Interviewer: One leucine in a helix of our target, a MoaD family protein from Heimdallarchaeum, meets both the framework and CDR2 of the starting nanobody.

The target sequence is: MSSSLPSVTVLFYSKIKQLVGKKKIDLNSDSIEDLLQKLFTLFGRSLFDELMLDEGVIKPQWRIVVNGRNINLLSGLSTKLKGGDLIAIVPAIAGG

The starting binder is: EVQLQESGGGLVQAGGSLRLSCAASGSTLSNKSVGWYRQAPGKQREVVAVIFSDGGIIYVDSVKGRFTISRDNAKNTVYLQMNSLKPEDTAVYYCNVERRLKRYIIEWGKGTLVTVSS

In silico complex, binder last:
Amino acid sequence: MSSSLPSVTVLFYSKIKQLVGKKKIDLNSDSIEDLLQKLFTLFGRSLFDELMLDEGVIKPQWRIVVNGRNINLLSGLSTKLKGGDLIAIVPAIAGG
Amino acid sequence: EVQLQESGGGLVQAGGSLRLSCAASGSTLSNKSVGWYRQAPGKQREVVAVIFSDGGIIYVDSVKGRFTISRDNAKNTVYLQMNSLKPEDTAVYYCNVERRLKRYIIEWGKGTLVTVSS
């Protein structure tokens, strides 16, 4: 099979789910940065404006979690993905 | 800088087929993500199909199985083959290339009109 990129699932919550119009999507992608580029291509400026401060900087009200682990505890946007990975874009929760 | 020209639109009966072309000049498309988008009168522009730089392809659910996006690198052109057309597919169709995240800047051309009559 010539597609070398892993198949992953992205889950959307809260306002991002509303902007995207669905709760999940399956994509082929090998990094968070690549994944975000594909999402912005698919869902446009409104998703970019909600999620990003600027290139490479996620707004503080959002977190990106891979298999339950915040990417800030991994490699940030450079975090690599594997087949079957579950990526959630969730509101940040104050507290803790 | 890449310049894109859409063509191939027209009037077609429901159930018919059209092939849209997105020809590029000024730069190659072979390493870029290219998408087809459409806007019906009074509606927001929506994604139809995207072929990503890595060769991955995504379709909106309403066109899966009916539309096929493809790339011809020798002609520096991306196509949208539209089969089993429905009146709901009536729209102006645009192609565009996604270039970067830092400043989300997209310049839309005139597009190519597709009208599907019942």

How do they fit together?

Designer: That leucine is target Leu42. The binder's CDR2 loop covers it and the nearby target residues Lys38 and Thr41, while CDR3 reaches target Phe40 and Phe48. Numbering runs sequentially along each chain, without an antibody scheme. All structures and binding effects here come from a prediction model, not from laboratory measurement. We compare each variant with the template, the best design so far.

Interviewer: What comes of combining Phe52Ile and Asp54Ser in CDR2 with Leu101Tyr in CDR3?

Designer: The combination is predicted to be damaging. In the template, Phe52 rests on target Lys38, Thr41 and Leu42, Asp54 forms a salt bridge with that lysine, and Leu101 touches target Phe40. The variant has no reliable placement, and we cannot single out one replacement.

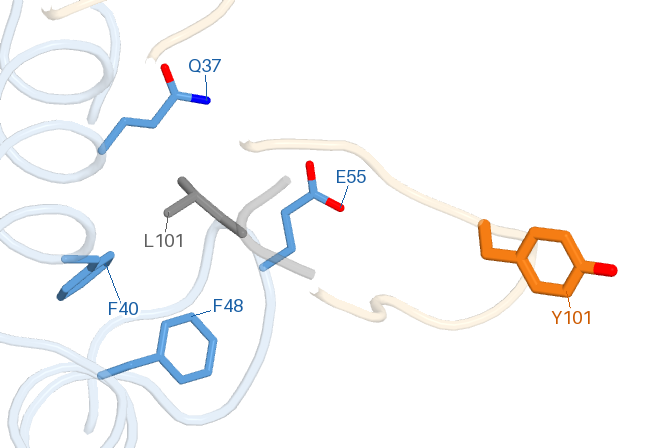
Leu101Tyr overlaid on the template's pose, with the old side chain gray, the new one orange, and target Gln37, Phe40, Phe48 and Glu55 blue. In every panel, a dashed line is a polar contact in that particular model; only those that persist from model to model count as bonds in the text.

Interviewer: And Lys32Phe, in CDR1?

Designer: That is predicted to be damaging. Lys32 has no consistent target partner, yet the binding pose becomes uncertain with phenylalanine. The contacts don't explain why.

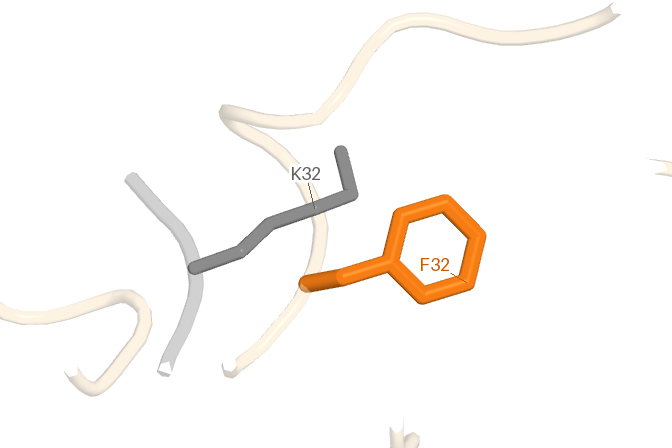
Lys32Phe, with no target residue close enough to draw.

Interviewer: What about Phe52Trp?

Designer: It is predicted to be tolerated, with no real gain, so the template stays. Tryptophan covers the same target Lys38, Thr41 and Leu42, suggesting that this pose accommodates a larger aromatic ring. Binder Arg99 picks up contacts with target Phe40 and Thr41, while binder Glu98 loses its contact with that threonine.

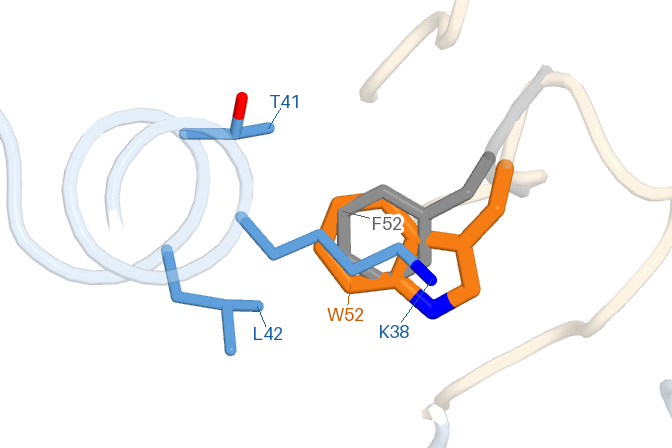
Phe52Trp beside target Lys38, Thr41 and Leu42.

Interviewer: How does Asp54Thr fare?

Designer: This replacement is predicted to be damaging. Aspartate touches target Leu5 and pairs with target Lys38, though it also lies near the negative target Asp34. Neutral threonine yields no dependable pose, so the salt bridge probably outweighs that repulsion.

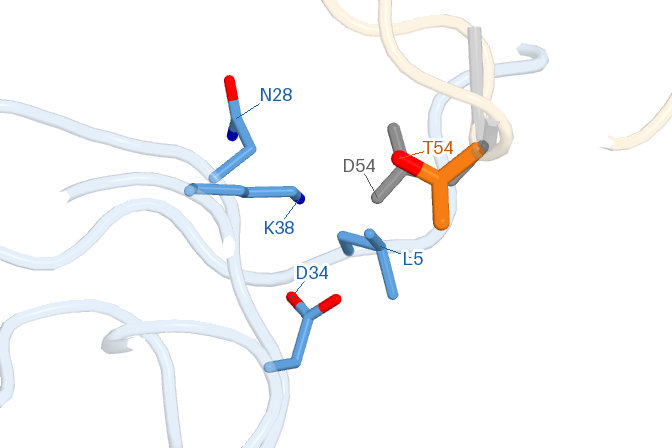
Asp54Thr overlaid on the template's pose, near target Leu5, Asn28, Asp34 and Lys38.

Interviewer: And Phe52Leu?

Designer: Leucine is predicted to be damaging, and leaves the binder's placement unresolved. It is still hydrophobic, but may lack the broad, flat face needed to span target Lys38, Thr41 and Leu42.

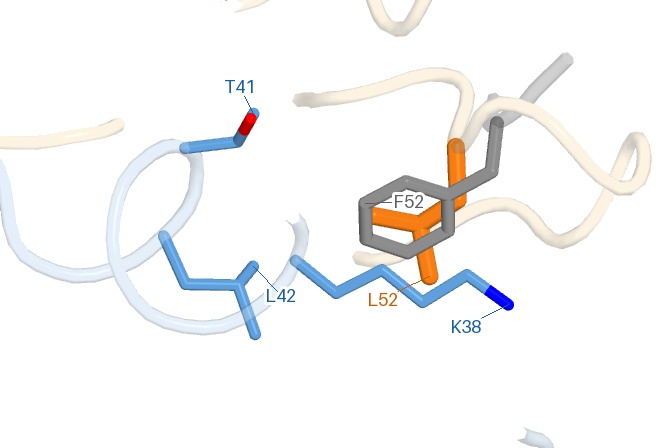
Phe52Leu with target Lys38, Thr41 and Leu42.

Interviewer: What does Gly56Gln do in CDR2?

Designer: It is predicted to be strongly advantageous, and this variant becomes the template. Glycine makes no lasting contact, whereas glutamine lies against target Leu27 and Asn28 and hydrogen-bonds to the latter's backbone. Its long, polar side chain seems to add an anchor on this strand. Binder Asp54 also loses its close approach to target Asp34, which may help.

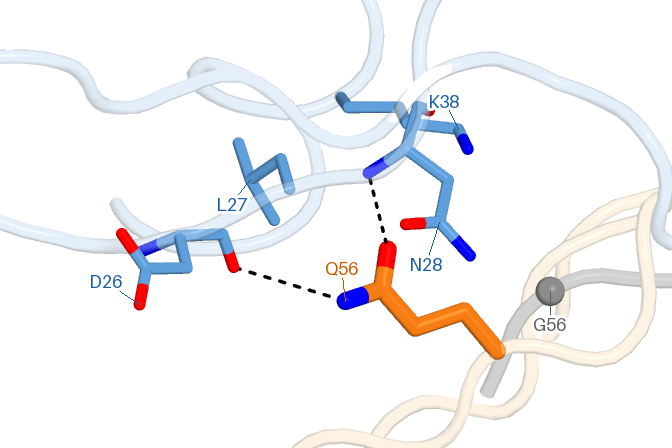
Gly56Gln among target Asp26, Leu27, Asn28 and Lys38.

Interviewer: With Gln56 in place, how does Lys32Phe do?

Designer: It is predicted to be damaging here too. Neither side chain steadily engages the target. Binder Glu98 and Arg103 gain hydrogen bonds to target Thr41 and Glu55 respectively, which leaves the decline unexplained.

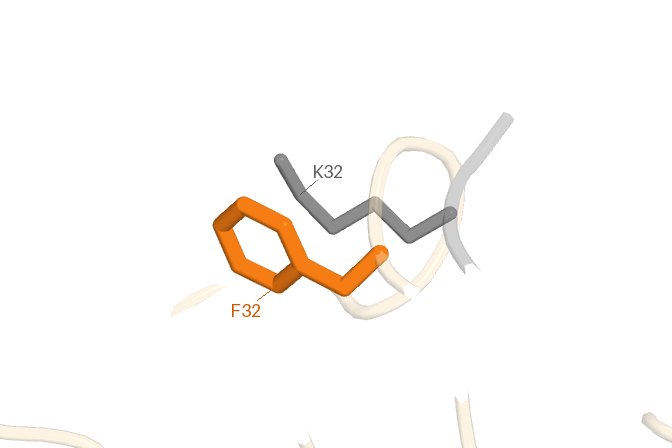
Lys32Phe, with no target residue within drawing range.

Interviewer: What about Lys102Arg in CDR3?

Designer: Arginine is predicted to be tolerated, leaving things about level, and is not carried forward. Both positive residues lie against target Glu55. The variant adds a hydrogen bond between their backbones at that spot, without evident benefit.

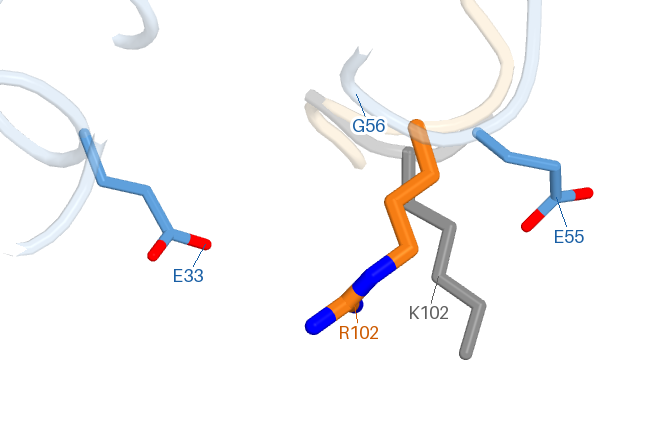
Lys102Arg near target Glu33, Glu55 and Gly56.

Interviewer: And Arg99Leu, in the same loop?

Designer: That replacement is predicted to be damaging. Arginine only grazes target Gln37, and leucine holds no regular contact. A polar side chain may suit this setting better, but so faint a contact explains little.

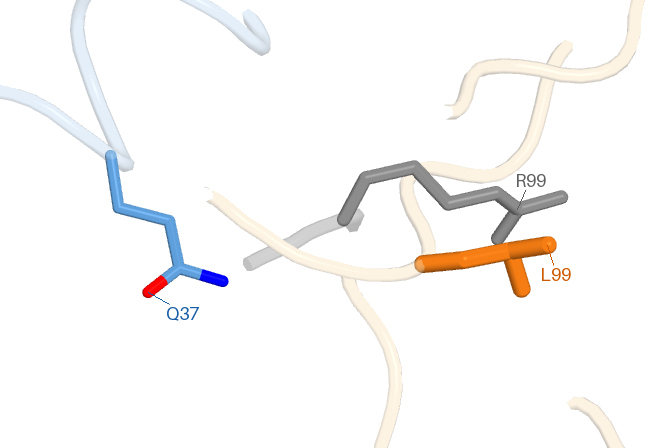
Arg99Leu beside target Gln37.

Interviewer: What happens with Phe52Gln?

Designer: It is predicted to be severely damaging. The ring over target Lys38, Thr41 and Leu42 is gone, and no trustworthy pose emerges. A flexible, polar amide is presumably a poor cover for the nonpolar parts of those side chains.

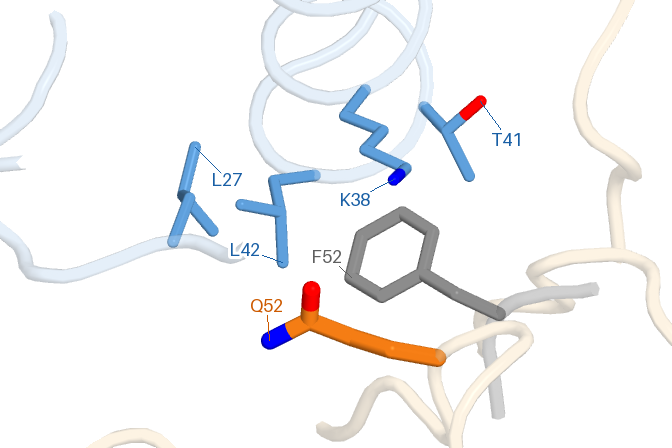
Phe52Gln with target Leu27, Lys38, Thr41 and Leu42.

Interviewer: Suppose Ile58Val in CDR2 comes with Arg99Leu and Tyr104Phe in CDR3?

Designer: Together they are predicted to be advantageous, and all three enter the template. The pose shifts. Ile58 presses on target Leu27 and Leu42, whereas valine just brushes them. Phe104 keeps target Gly44, Arg45 and Phe48, but gives up tyrosine's contact with target Phe40 and its hydrogen bond to the target Arg45 backbone. Leu99 still has no steady partner, and binder Glu98 gains a hydrogen bond to target Thr41. The new seating may explain the gain, but no single replacement can claim it.

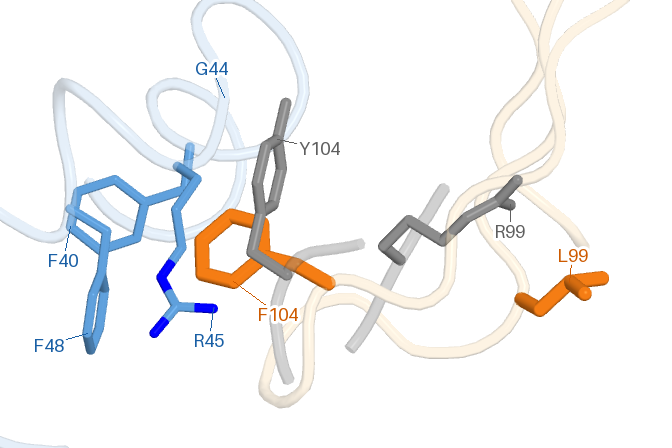
Tyr104Phe and Arg99Leu, with the old binder overlaid on the new pose, and target Phe40, Gly44, Arg45 and Phe48.

Interviewer: How does this template take Lys32Phe?

Designer: Once more, the replacement is predicted to be damaging. Position 32 stays out of steady contact, and binder Asp54 regains target Leu5. Any cost may lie within the nanobody itself.

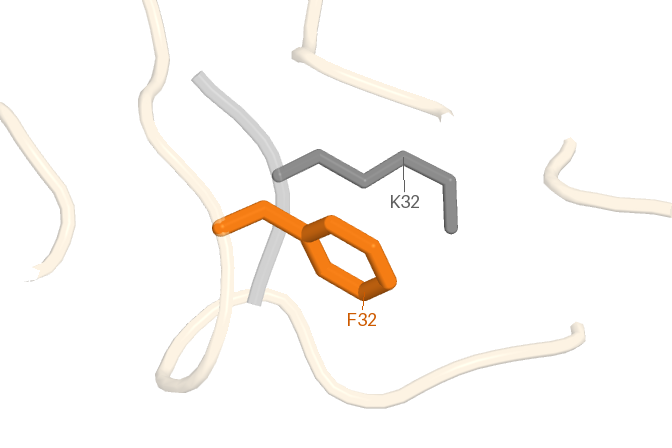
Lys32Phe, with no target residue near enough to show.

Interviewer: What about Ser30Asn in CDR1, plus Lys102Arg and Arg103Gly in CDR3?

Designer: This set is predicted to be damaging. Position 30 has no stable contact either way. Arg102 trades target Glu55 for a salt bridge with target Glu33, and Gly103 skims target Glu55 where arginine had no partner. Glycine might loosen the loop, but the three effects cannot be separated.

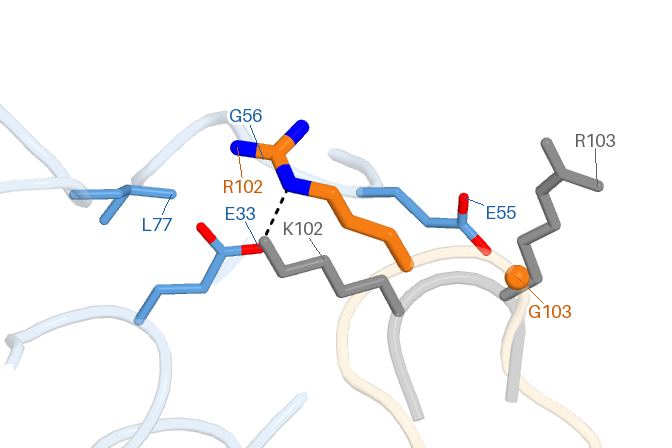
Lys102Arg and Arg103Gly, with the old binder overlaid on the new pose, near target Glu33, Glu55, Gly56 and Leu77.

Interviewer: And Phe52Trp on the present template?

Designer: Now it is predicted to be severely damaging. Tryptophan still covers target Lys38, Thr41 and Leu42, but binder Gln56 loses a hydrogen bond to that lysine, and binder Glu98 stops pressing on the threonine. The bulk accepted earlier may disturb the changed neighbours, though these losses hardly explain so large a drop.

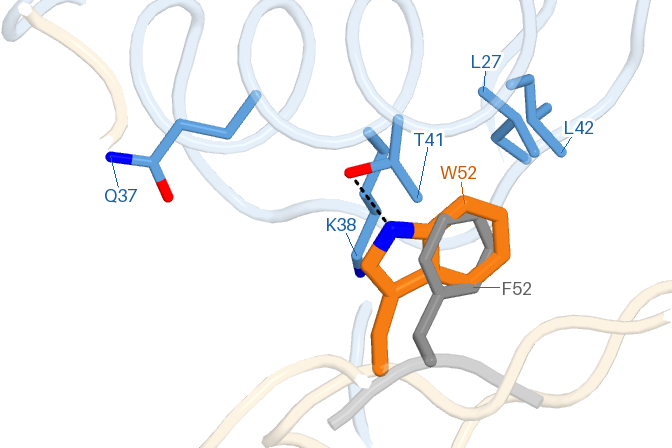
Phe52Trp among target Leu27, Gln37, Lys38, Thr41 and Leu42.

Interviewer: What does Leu101Tyr do alone?

Designer: It is predicted to be tolerated, making little difference, so leucine stays. Either residue rests against target Gln37, and the larger ring finds no additional partner.

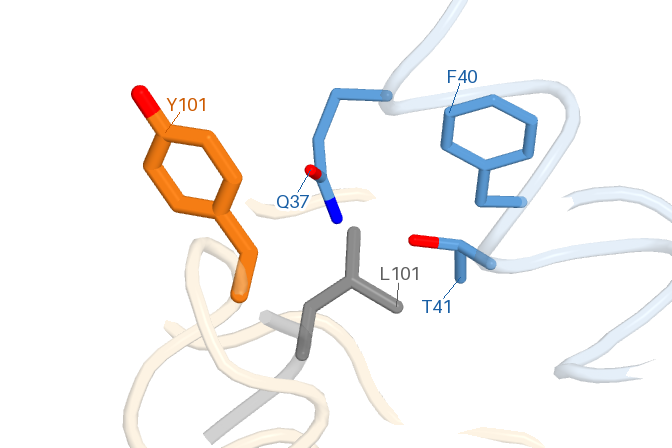
Leu101Tyr near target Gln37, Phe40 and Thr41.

Interviewer: And Val58Ala?

Designer: Alanine is predicted to be advantageous and joins the template. Like valine, it only brushes target Leu27 and Leu42. Elsewhere, binder Lys64 gains a salt bridge with target Asp26, and binder Gln56 reaches target Leu5. Some contacts go, including that glutamine's hydrogen bond to target Lys38. The smaller side chain may let the binder settle better against the strand.

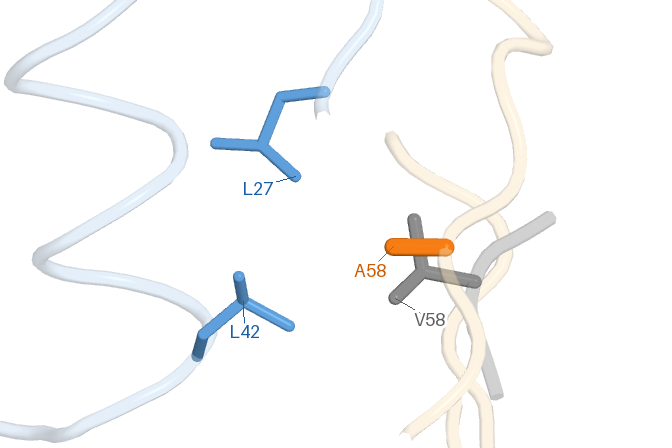
Val58Ala beside target Leu27 and Leu42.

Interviewer: What of Lys32Phe alongside Ala58?

Designer: That variant is predicted to be severely damaging. Lys32 still has no consistent target contact, yet with phenylalanine the complex cannot be placed reliably. Again the contacts offer no reason.

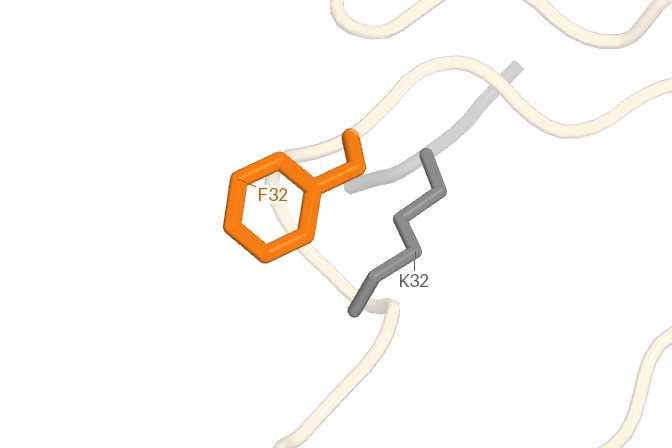
Lys32Phe, with no target residue close enough to appear.

Interviewer: Which design comes out best overall?

Designer: The one carrying Gly56Gln, Ile58Ala, Arg99Leu and Tyr104Phe. Relative to the start, this combination is predicted to be strongly advantageous, and its interface is modelled with confidence.

Its sequence is: EVQLQESGGGLVQAGGSLRLSCAASGSTLSNKSVGWYRQAPGKQREVVAVIFSDGQIAYVDSVKGRFTISRDNAKNTVYLQMNSLKPEDTAVYYCNVELRLKRFIIEWGKGTLVTVSS

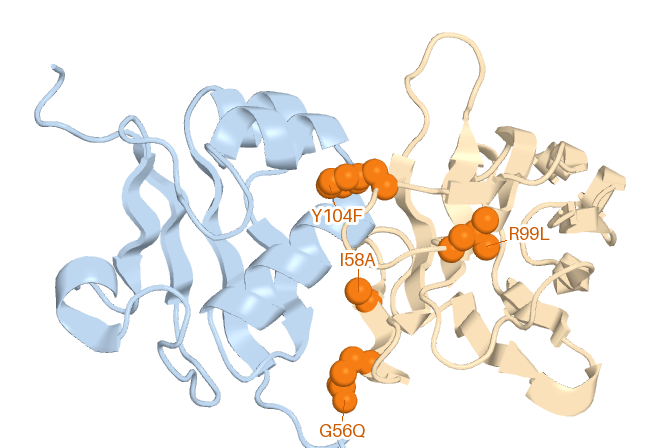
The whole final complex, with the target pale blue, the binder pale orange, and side chains that differ from the start as orange spheres.

Interviewer: So what does this target want from a binder?

Designer: In CDR2, the predictions favor phenylalanine at 52 over target Leu27, Lys38, Thr41 and Leu42, and a negative Asp54 facing target Lys38. They also favor a long, polar Gln56 reaching target Leu5 and Asn28, and a small residue at 58.

In CDR3, the modelled interface places an aromatic ring at 104 against target Phe40, Gly44, Arg45 and Phe48, and a positive residue at 102 by target Glu55. Position 101 accepts leucine or tyrosine. Other contacts are untested by replacement: binder Tyr37 and Glu98 hydrogen-bond to the target helix, and framework Asp61 and Lys64 pair with target Lys24 and Asp26.

The predictions argue against leucine or glutamine at binder position 52, and against tryptophan there once the surrounding interface has changed. They also disfavor threonine at 54, and phenylalanine at 32 in every template tried, even though that position has no steady contact with the target.